# Nanobody design against a bacterial dinitrogenase iron-molybdenum cofactor biosynthesis domain-containing protein

Target sequence: MKKYFKVFYIMLFFTSLLFAEQKKDVNLTKSSCTIAVAAVEETANSQISEIAGKAPYYLIFDEKGILLQSIKNPAQNSRRNSSSLVVDFLVQESCKTVIAGKFGTKMQKQLKANNIQFYEHEGIAKEVLQSFTKK

Starting nanobody, numbered sequentially along the chain: QVQLQESGGGLVQAGGSLRLSCAASGYSFIFLIMGWYRQAPGKEREFVAAINYDGDTKYADSVKGRFTISRDNAKNTVYLQMNSLKPEDTAVYYCAAWRARSERPDYWGQGTQVTVSS

All structures and binding outcomes described here were computed, and none was measured experimentally.

## 1. Y53Q and S102R

In the starting binder, Tyr53 of CDR2 lay against the target's Ile71, while Ser102 of CDR3 only grazed the target's Thr29. The variant carrying Y53Q and S102R was a poorer predicted binder, so the starting design remained the incumbent. It could not be placed on the target reliably, leaving no contacts from which to explain the result.

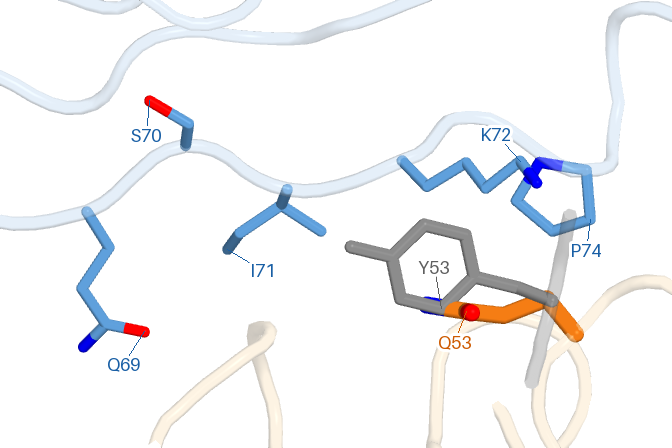
Y53Q is shown near target residues Gln69, Ile71 and Lys72, with the old side chain gray, the new one orange and the target's residues blue. Only one of the repeated predictions is pictured each time, with dashes for its possible hydrogen bonds; the discussion ignores those that don't recur across predictions.

## 2. W98T

W98T replaced a CDR3 tryptophan that had no persistent contact with the target. The result was a better predicted binder, which became the incumbent. Thr98 made no lasting contact either, but the nanobody settled differently: its Arg101 gained a hydrogen bond to target Gln69, and its Glu103 met target Lys30. The benefit was presumably indirect, perhaps arising from the shape of CDR3.

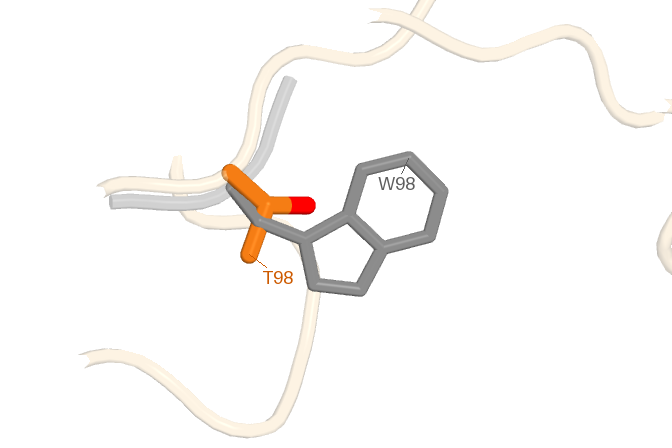
W98T is shown with no target residue close enough to be drawn.

## 3. F31W, I33L, R101S and E103R

In CDR1, Phe31 rested on the target's Pro74, Ala75 and Phe89, while Ile33 had no stable partner. In CDR3, Arg101 touched target Ile60 and Glu93 and hydrogen-bonded to Gln69 and the Ser31 backbone, and Glu103 lay against target Lys30. Together, F31W, I33L, R101S and E103R gave a better predicted binder, and all were carried forward.

In the altered pose, Trp31 reached target Ile71, Asn73, Pro74, Val86 and Phe89 and hydrogen-bonded to the Leu85 backbone. Ser101 bonded to target Glu93 through both backbone and side chain, whereas Leu33 and Arg103 found no regular partners. A large ring plausibly suited this mostly hydrophobic patch, although this variant could not apportion the credit.

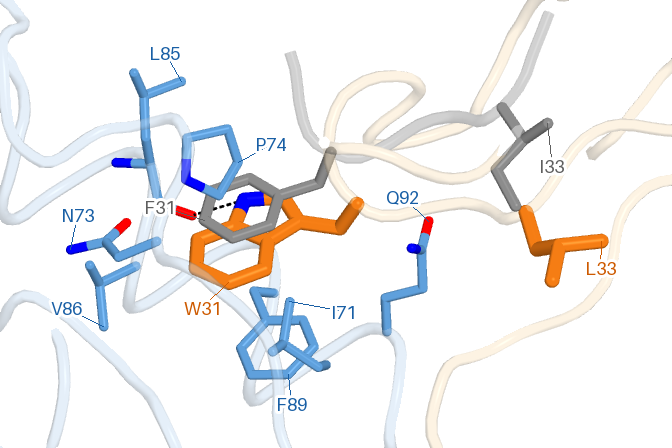
F31W and I33L are shown with target residues including Ile71, Pro74, Leu85 and Phe89.

## 4. W31Q

W31Q put a flexible amide in place of the indole lodged among the target's Ile71 strand, Pro74 loop and Phe89 helix. This variant was a far poorer predicted binder and was discarded. Gln31 still touched target Ile71, Pro74 and Phe89, but gave up Asn73 and Val86 and bonded to the backbone of Lys72 instead of Leu85. As the binder moved, its Ile30 and Ala100 also lost hydrophobic contacts. New polar interactions, including a salt bridge from binder Asp54 to target Lys72, apparently could not compensate.

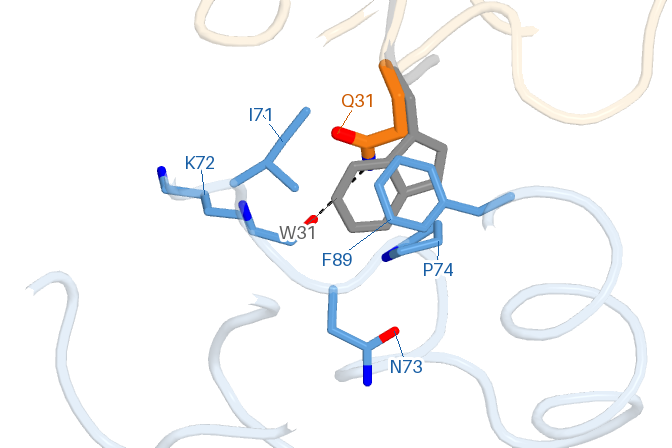
W31Q is shown near target Ile71, Lys72, Pro74 and Phe89, with the old binder laid onto the new pose.

## 5. Y27M

The binder's Tyr27, in CDR1, only brushed the target's Gln92. Y27M produced a better predicted binder and was retained. The pose changed, but Met27 made the same marginal contact, so the contacts did not explain the gain.

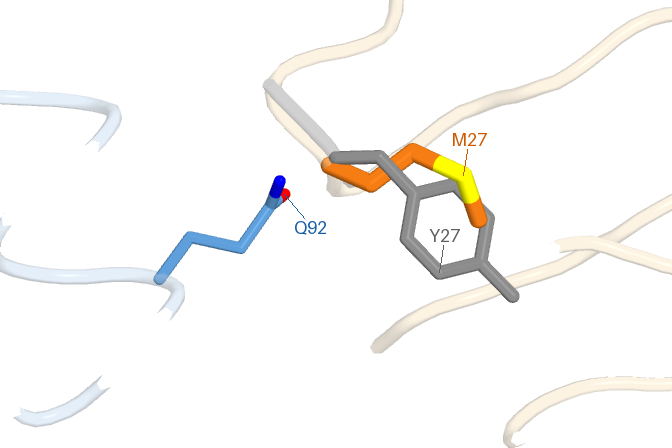
Y27M is shown beside target Gln92, with the old binder laid onto the new pose.

## 6. L33N and Y53N

Binder Leu33 had faint contact with target Leu18, while binder Tyr53 leaned on Ile71 and hydrogen-bonded to the Ser70 backbone. With L33N and Y53N, the nanobody was a better predicted binder, and it became the incumbent.

Asn33 had no consistent partner. Asn53 kept the contact with target Ile71 and bonded to the Lys72 backbone. In the adjusted pose, binder Asp54 formed a salt bridge with target Lys72, and binder Arg99 reached Glu93. A short amide may have let CDR2 fit the strand more closely, though a contribution from L33N could not be excluded.

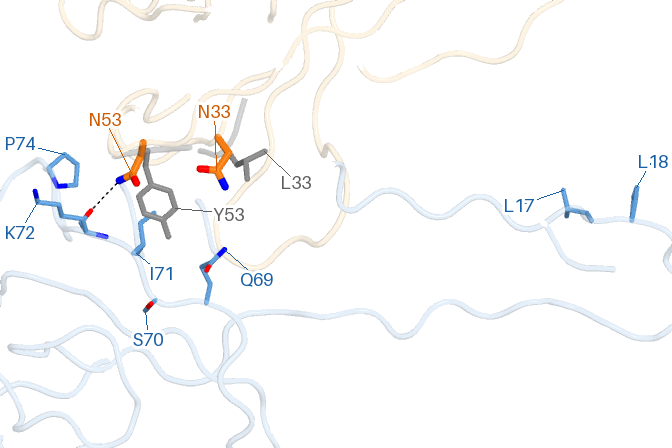
Y53N and L33N are shown with target residues including Leu18, Ser70, Ile71 and Lys72.

## 7. N53V

N53V removed the amide through which the binder touched target Ile71 and bonded to the Lys72 backbone. A poorer predicted binder resulted, and Asn53 was kept. Val53 still met Ile71, but its side chain could not hydrogen-bond. The binder also moved, losing its Asp54 salt bridge and the contact of its Arg99 with target Glu93. Hydrophobic contact alone therefore seemed insufficient at this strand.

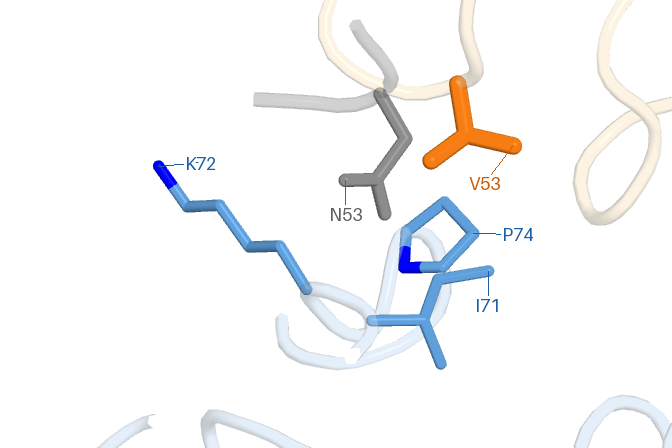
N53V is shown beside target Ile71, Lys72 and Pro74.

## 8. S28T, R99I, S101T and R104P

The backbone of binder Ser28, in CDR1, bonded to target Gln92. In CDR3, Arg99 lay along target Gln92 and Glu93, Ser101 touched Ser32 and bonded to Glu93, and Arg104 skimmed Leu28. Combining S28T, R99I, S101T and R104P made a far poorer predicted binder, which was dropped. No dependable pose emerged. Removing a positive charge beside Glu93 or constraining CDR3 with proline could have contributed, but no cause was isolated.

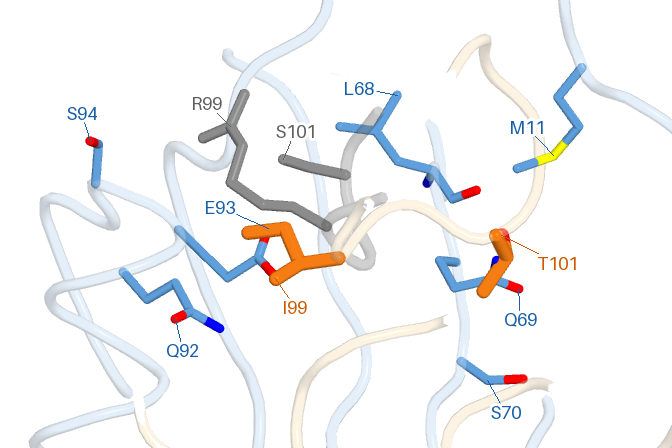
S101T and R99I are shown near target Gln69, Gln92 and Glu93, with the variant laid onto the earlier design's pose.

## 9. A100F

A100F enlarged a CDR3 alanine that nestled against target Gln69, Ile71 and Phe89 and bonded through its backbone to Glu93. The incumbent stayed, as the variant was a far poorer predicted binder. Phe100 preserved the backbone bond and the strand contacts, but the nanobody was repositioned and the contact with Phe89 disappeared. The space between strand and helix probably accommodated a methyl group more readily than a phenyl ring.

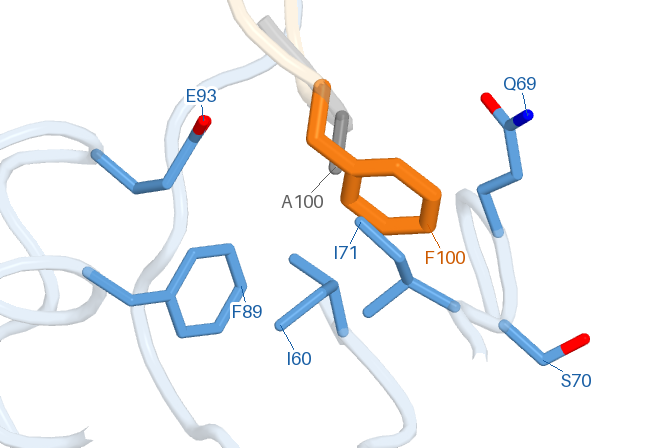
A100F is shown among target residues including Gln69, Ile71, Phe89 and Glu93.

## 10. S28T, L32W, N53G and R104K

The binder's Ser28 and Leu32, both in CDR1, engaged target Gln92, its Asn53 held Ile71 and Lys72, and its Arg104 lightly touched Leu28. S28T, L32W, N53G and R104K yielded a far poorer predicted binder and were not adopted.

In the new pose, Thr28 met target Asp88 in place of the Gln92 bond, Trp32 touched and bonded to Gln92, Gly53 merely grazed Pro74, and Lys104 had no lasting contact. Losing the hold on the strand was a plausible cause, consistent with N53V, though the other edits may have shared in it.

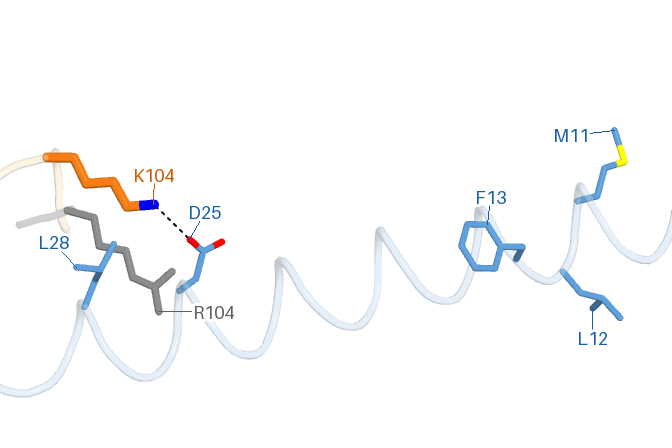
R104K is shown with target residues including Met11, Phe13, Asp25 and Leu28.

## 11. K58R and S101G

Binder Lys58, in CDR2, rested against target Tyr9, and binder Ser101 touched Ser32 while bonding to Glu93. The variant with K58R and S101G was set aside as a far poorer predicted binder. Arg58 did not maintain the Tyr9 contact, and Gly101 kept only the backbone bond to Glu93. The binder also moved and lost its Asp54 salt bridge. The missing serine hydroxyl may have mattered, but neither edit was tested alone.

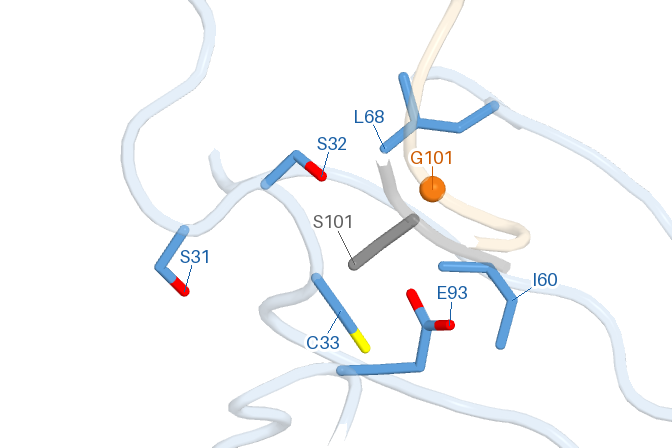
S101G is shown near target residues including Ser32, Ile60 and Glu93.

## 12. W31F

W31F restored the starting residue where the binder's tryptophan spanned target Ile71, Asn73, Pro74, Val86 and Phe89 and bonded to the Leu85 backbone. The reversion was a poorer predicted binder and was not kept. In a changed pose, Phe31 touched target Ile71, Pro74, Leu85 and Phe89, but missed Asn73 and Val86 and had no ring NH to donate. This single edit suggested that the indole's size, its hydrogen bond or both were useful.

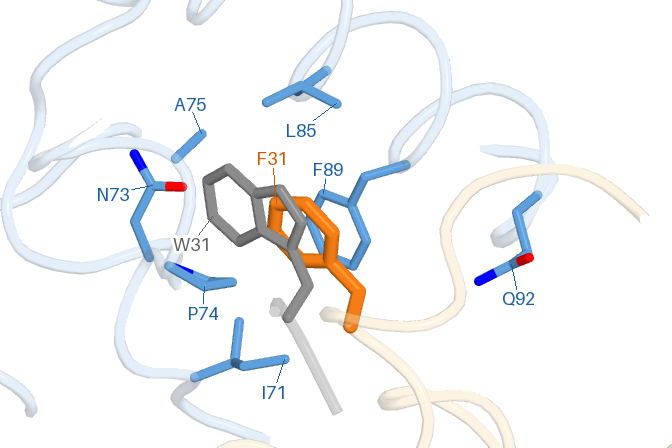
W31F is shown among target residues including Ile71, Pro74, Leu85 and Phe89.

## 13. W31V

W31V substituted a small branched side chain for the same tryptophan between the target's strand and helix. It gave a far poorer predicted binder, leaving the incumbent in place. Val31 reached only target Ile71, Pro74 and Phe89. The displaced binder lost the contacts of its Ile30 with Leu85 and its Ala100 with Phe89, and its Asp54 approached the like-charged target Glu42. Since valine and glutamine both cost more than phenylalanine, aromatic bulk appeared important.

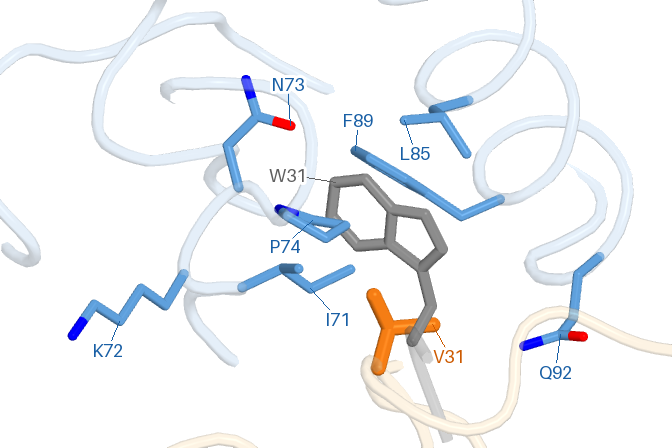
W31V is shown with target residues including Ile71, Pro74, Leu85 and Phe89.

## 14. S28R and R99K

Binder Ser28 bonded through its backbone to target Gln92, and binder Arg99 lay along Gln92 and Glu93. Introducing S28R and R99K left a far poorer predicted binder, which was rejected. Arg28 kept the backbone bond, touched target Leu85 and formed a salt bridge with Asp88. However, the pose changed, Lys99 only skimmed target Gln69, Gln92 and Glu93, and binder Leu32 left Gln92. The added salt bridge apparently did not offset the looser fit along the helix.

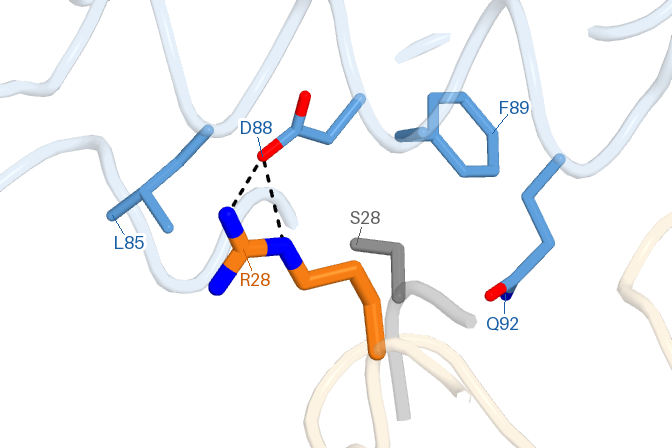
S28R is shown beside target Leu85, Asp88, Phe89 and Gln92.

## 15. L32Y, D54Y, S101R and R103D

In the incumbent, Leu32 touched target Gln92, Asp54 paired with Lys72, Ser101 bonded to Glu93, and Arg103 brushed Ser31. L32Y, D54Y, S101R and R103D together made a far poorer predicted binder, and none was retained.

Tyr32 still met target Gln92, Tyr54 touched Lys72 without a salt bridge, and Asp103 had no regular partner. Arg101 spread across target Ile60, Gln69, Ile71 and Glu93, bonding to the Ser31 backbone instead of Glu93. As the nanobody moved, its Asn53 left the strand and its Ala100 left Phe89. These combined losses probably outweighed the arginine's wider reach.

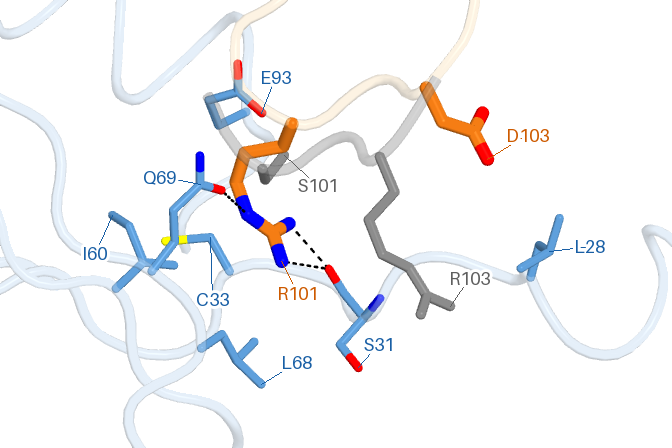
S101R and R103D are shown with target residues including Ser31, Ile60, Gln69 and Glu93.

## 16. W31F and S101T

W31F and S101T altered the binder's tryptophan against target Phe89 and its serine bonded to target Glu93. This pair gave a far poorer predicted binder and was discarded. Phe31 lay against target Ile71, Asn73, Pro74, Ala75 and Phe89 without the Leu85 bond. Thr101 touched Ile60 and kept a side-chain bond to Glu93 but lost the backbone bond. In the resulting pose, binder Asn53 lost its strand contacts and Asp54 its salt bridge. The penalty exceeded that of W31F alone, suggesting that threonine's extra methyl added a cost in this setting.

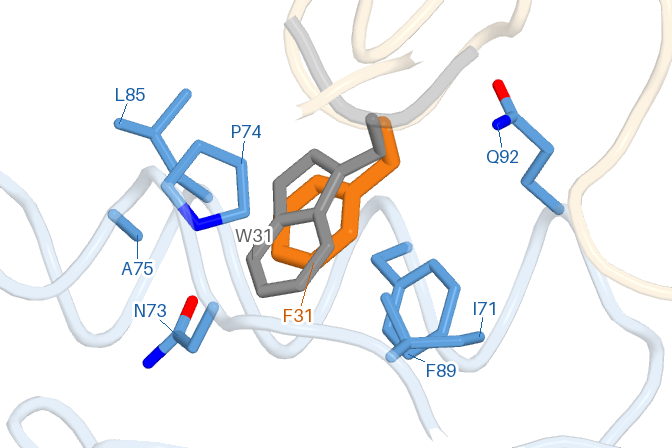
W31F is shown near target residues including Ile71, Pro74, Ala75 and Phe89.

## 17. S28L

S28L enlarged the binder serine whose backbone bonded to target Gln92. The variant was a poorer predicted binder, and serine was retained. Leu28 kept that bond and lay against target Asp88 and Gln92. Elsewhere in CDR1, however, Ile30 and Trp31 lost their interactions with target Leu85, and Leu32 lost Gln92. The added bulk may have eased the loop away from the helix.

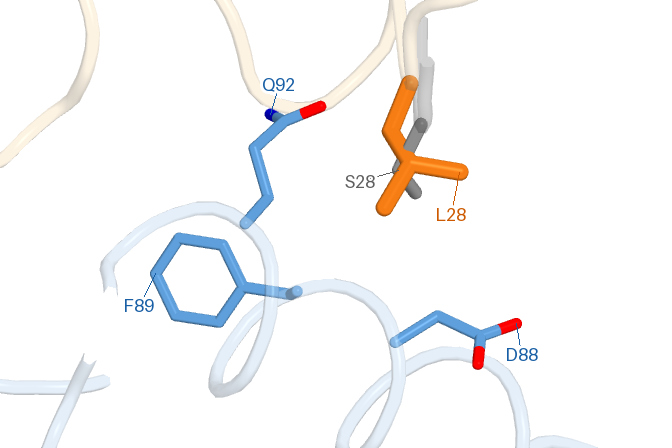
S28L is shown beside target Asp88, Phe89 and Gln92.

## The final design and what the target favors

The best design was variant 6, a far better predicted binder than the start, with a confidently modelled interface. It carried Y27M, F31W, I33N (by way of leucine), Y53N, W98T, R101S and E103R.

Final nanobody sequence: QVQLQESGGGLVQAGGSLRLSCAASGMSFIWLNMGWYRQAPGKEREFVAAINNDGDTKYADSVKGRFTISRDNAKNTVYLQMNSLKPEDTAVYYCAATRASSRRPDYWGQGTQVTVSS

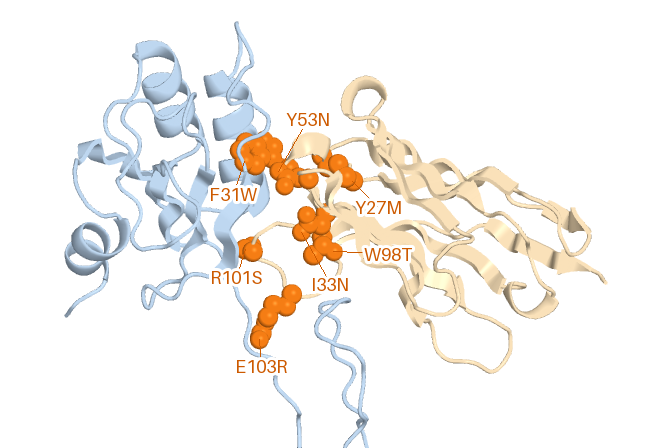
The whole final complex is shown with the target pale blue, the binder pale orange and the side chains that differ from the start as orange spheres.

The predictions favored a large aromatic side chain with a hydrogen-bond donor at binder position 31. Tryptophan filled the target patch around Ile71, Pro74, Val86 and Phe89 and bonded to the Leu85 backbone, flanked by the binder's hydrophobic Ile30 and Leu32. At the target's strand, they favored a short polar residue, Asn53, bonded to the Lys72 backbone, with the acidic Asp54 paired to that lysine's side chain. Around target Glu93, they favored a compact Ala100, accompanied by the hydroxyl of Ser101 and the long basic side chain of Arg99. A small Ser28 suited the helix face, and binder Lys58 added a contact with target Tyr9.

Support for positions 28, 31, 53 and 100 came from single edits, whereas positions 32, 54, 58, 99 and 101 changed only in combinations. Met27 and Thr98 were each favored despite little or no direct contact. The predictions argued against shrinking binder residue 31, removing the amide at 53, adding bulk at 28 or 100, and gaining an isolated contact at the expense of the surrounding fit.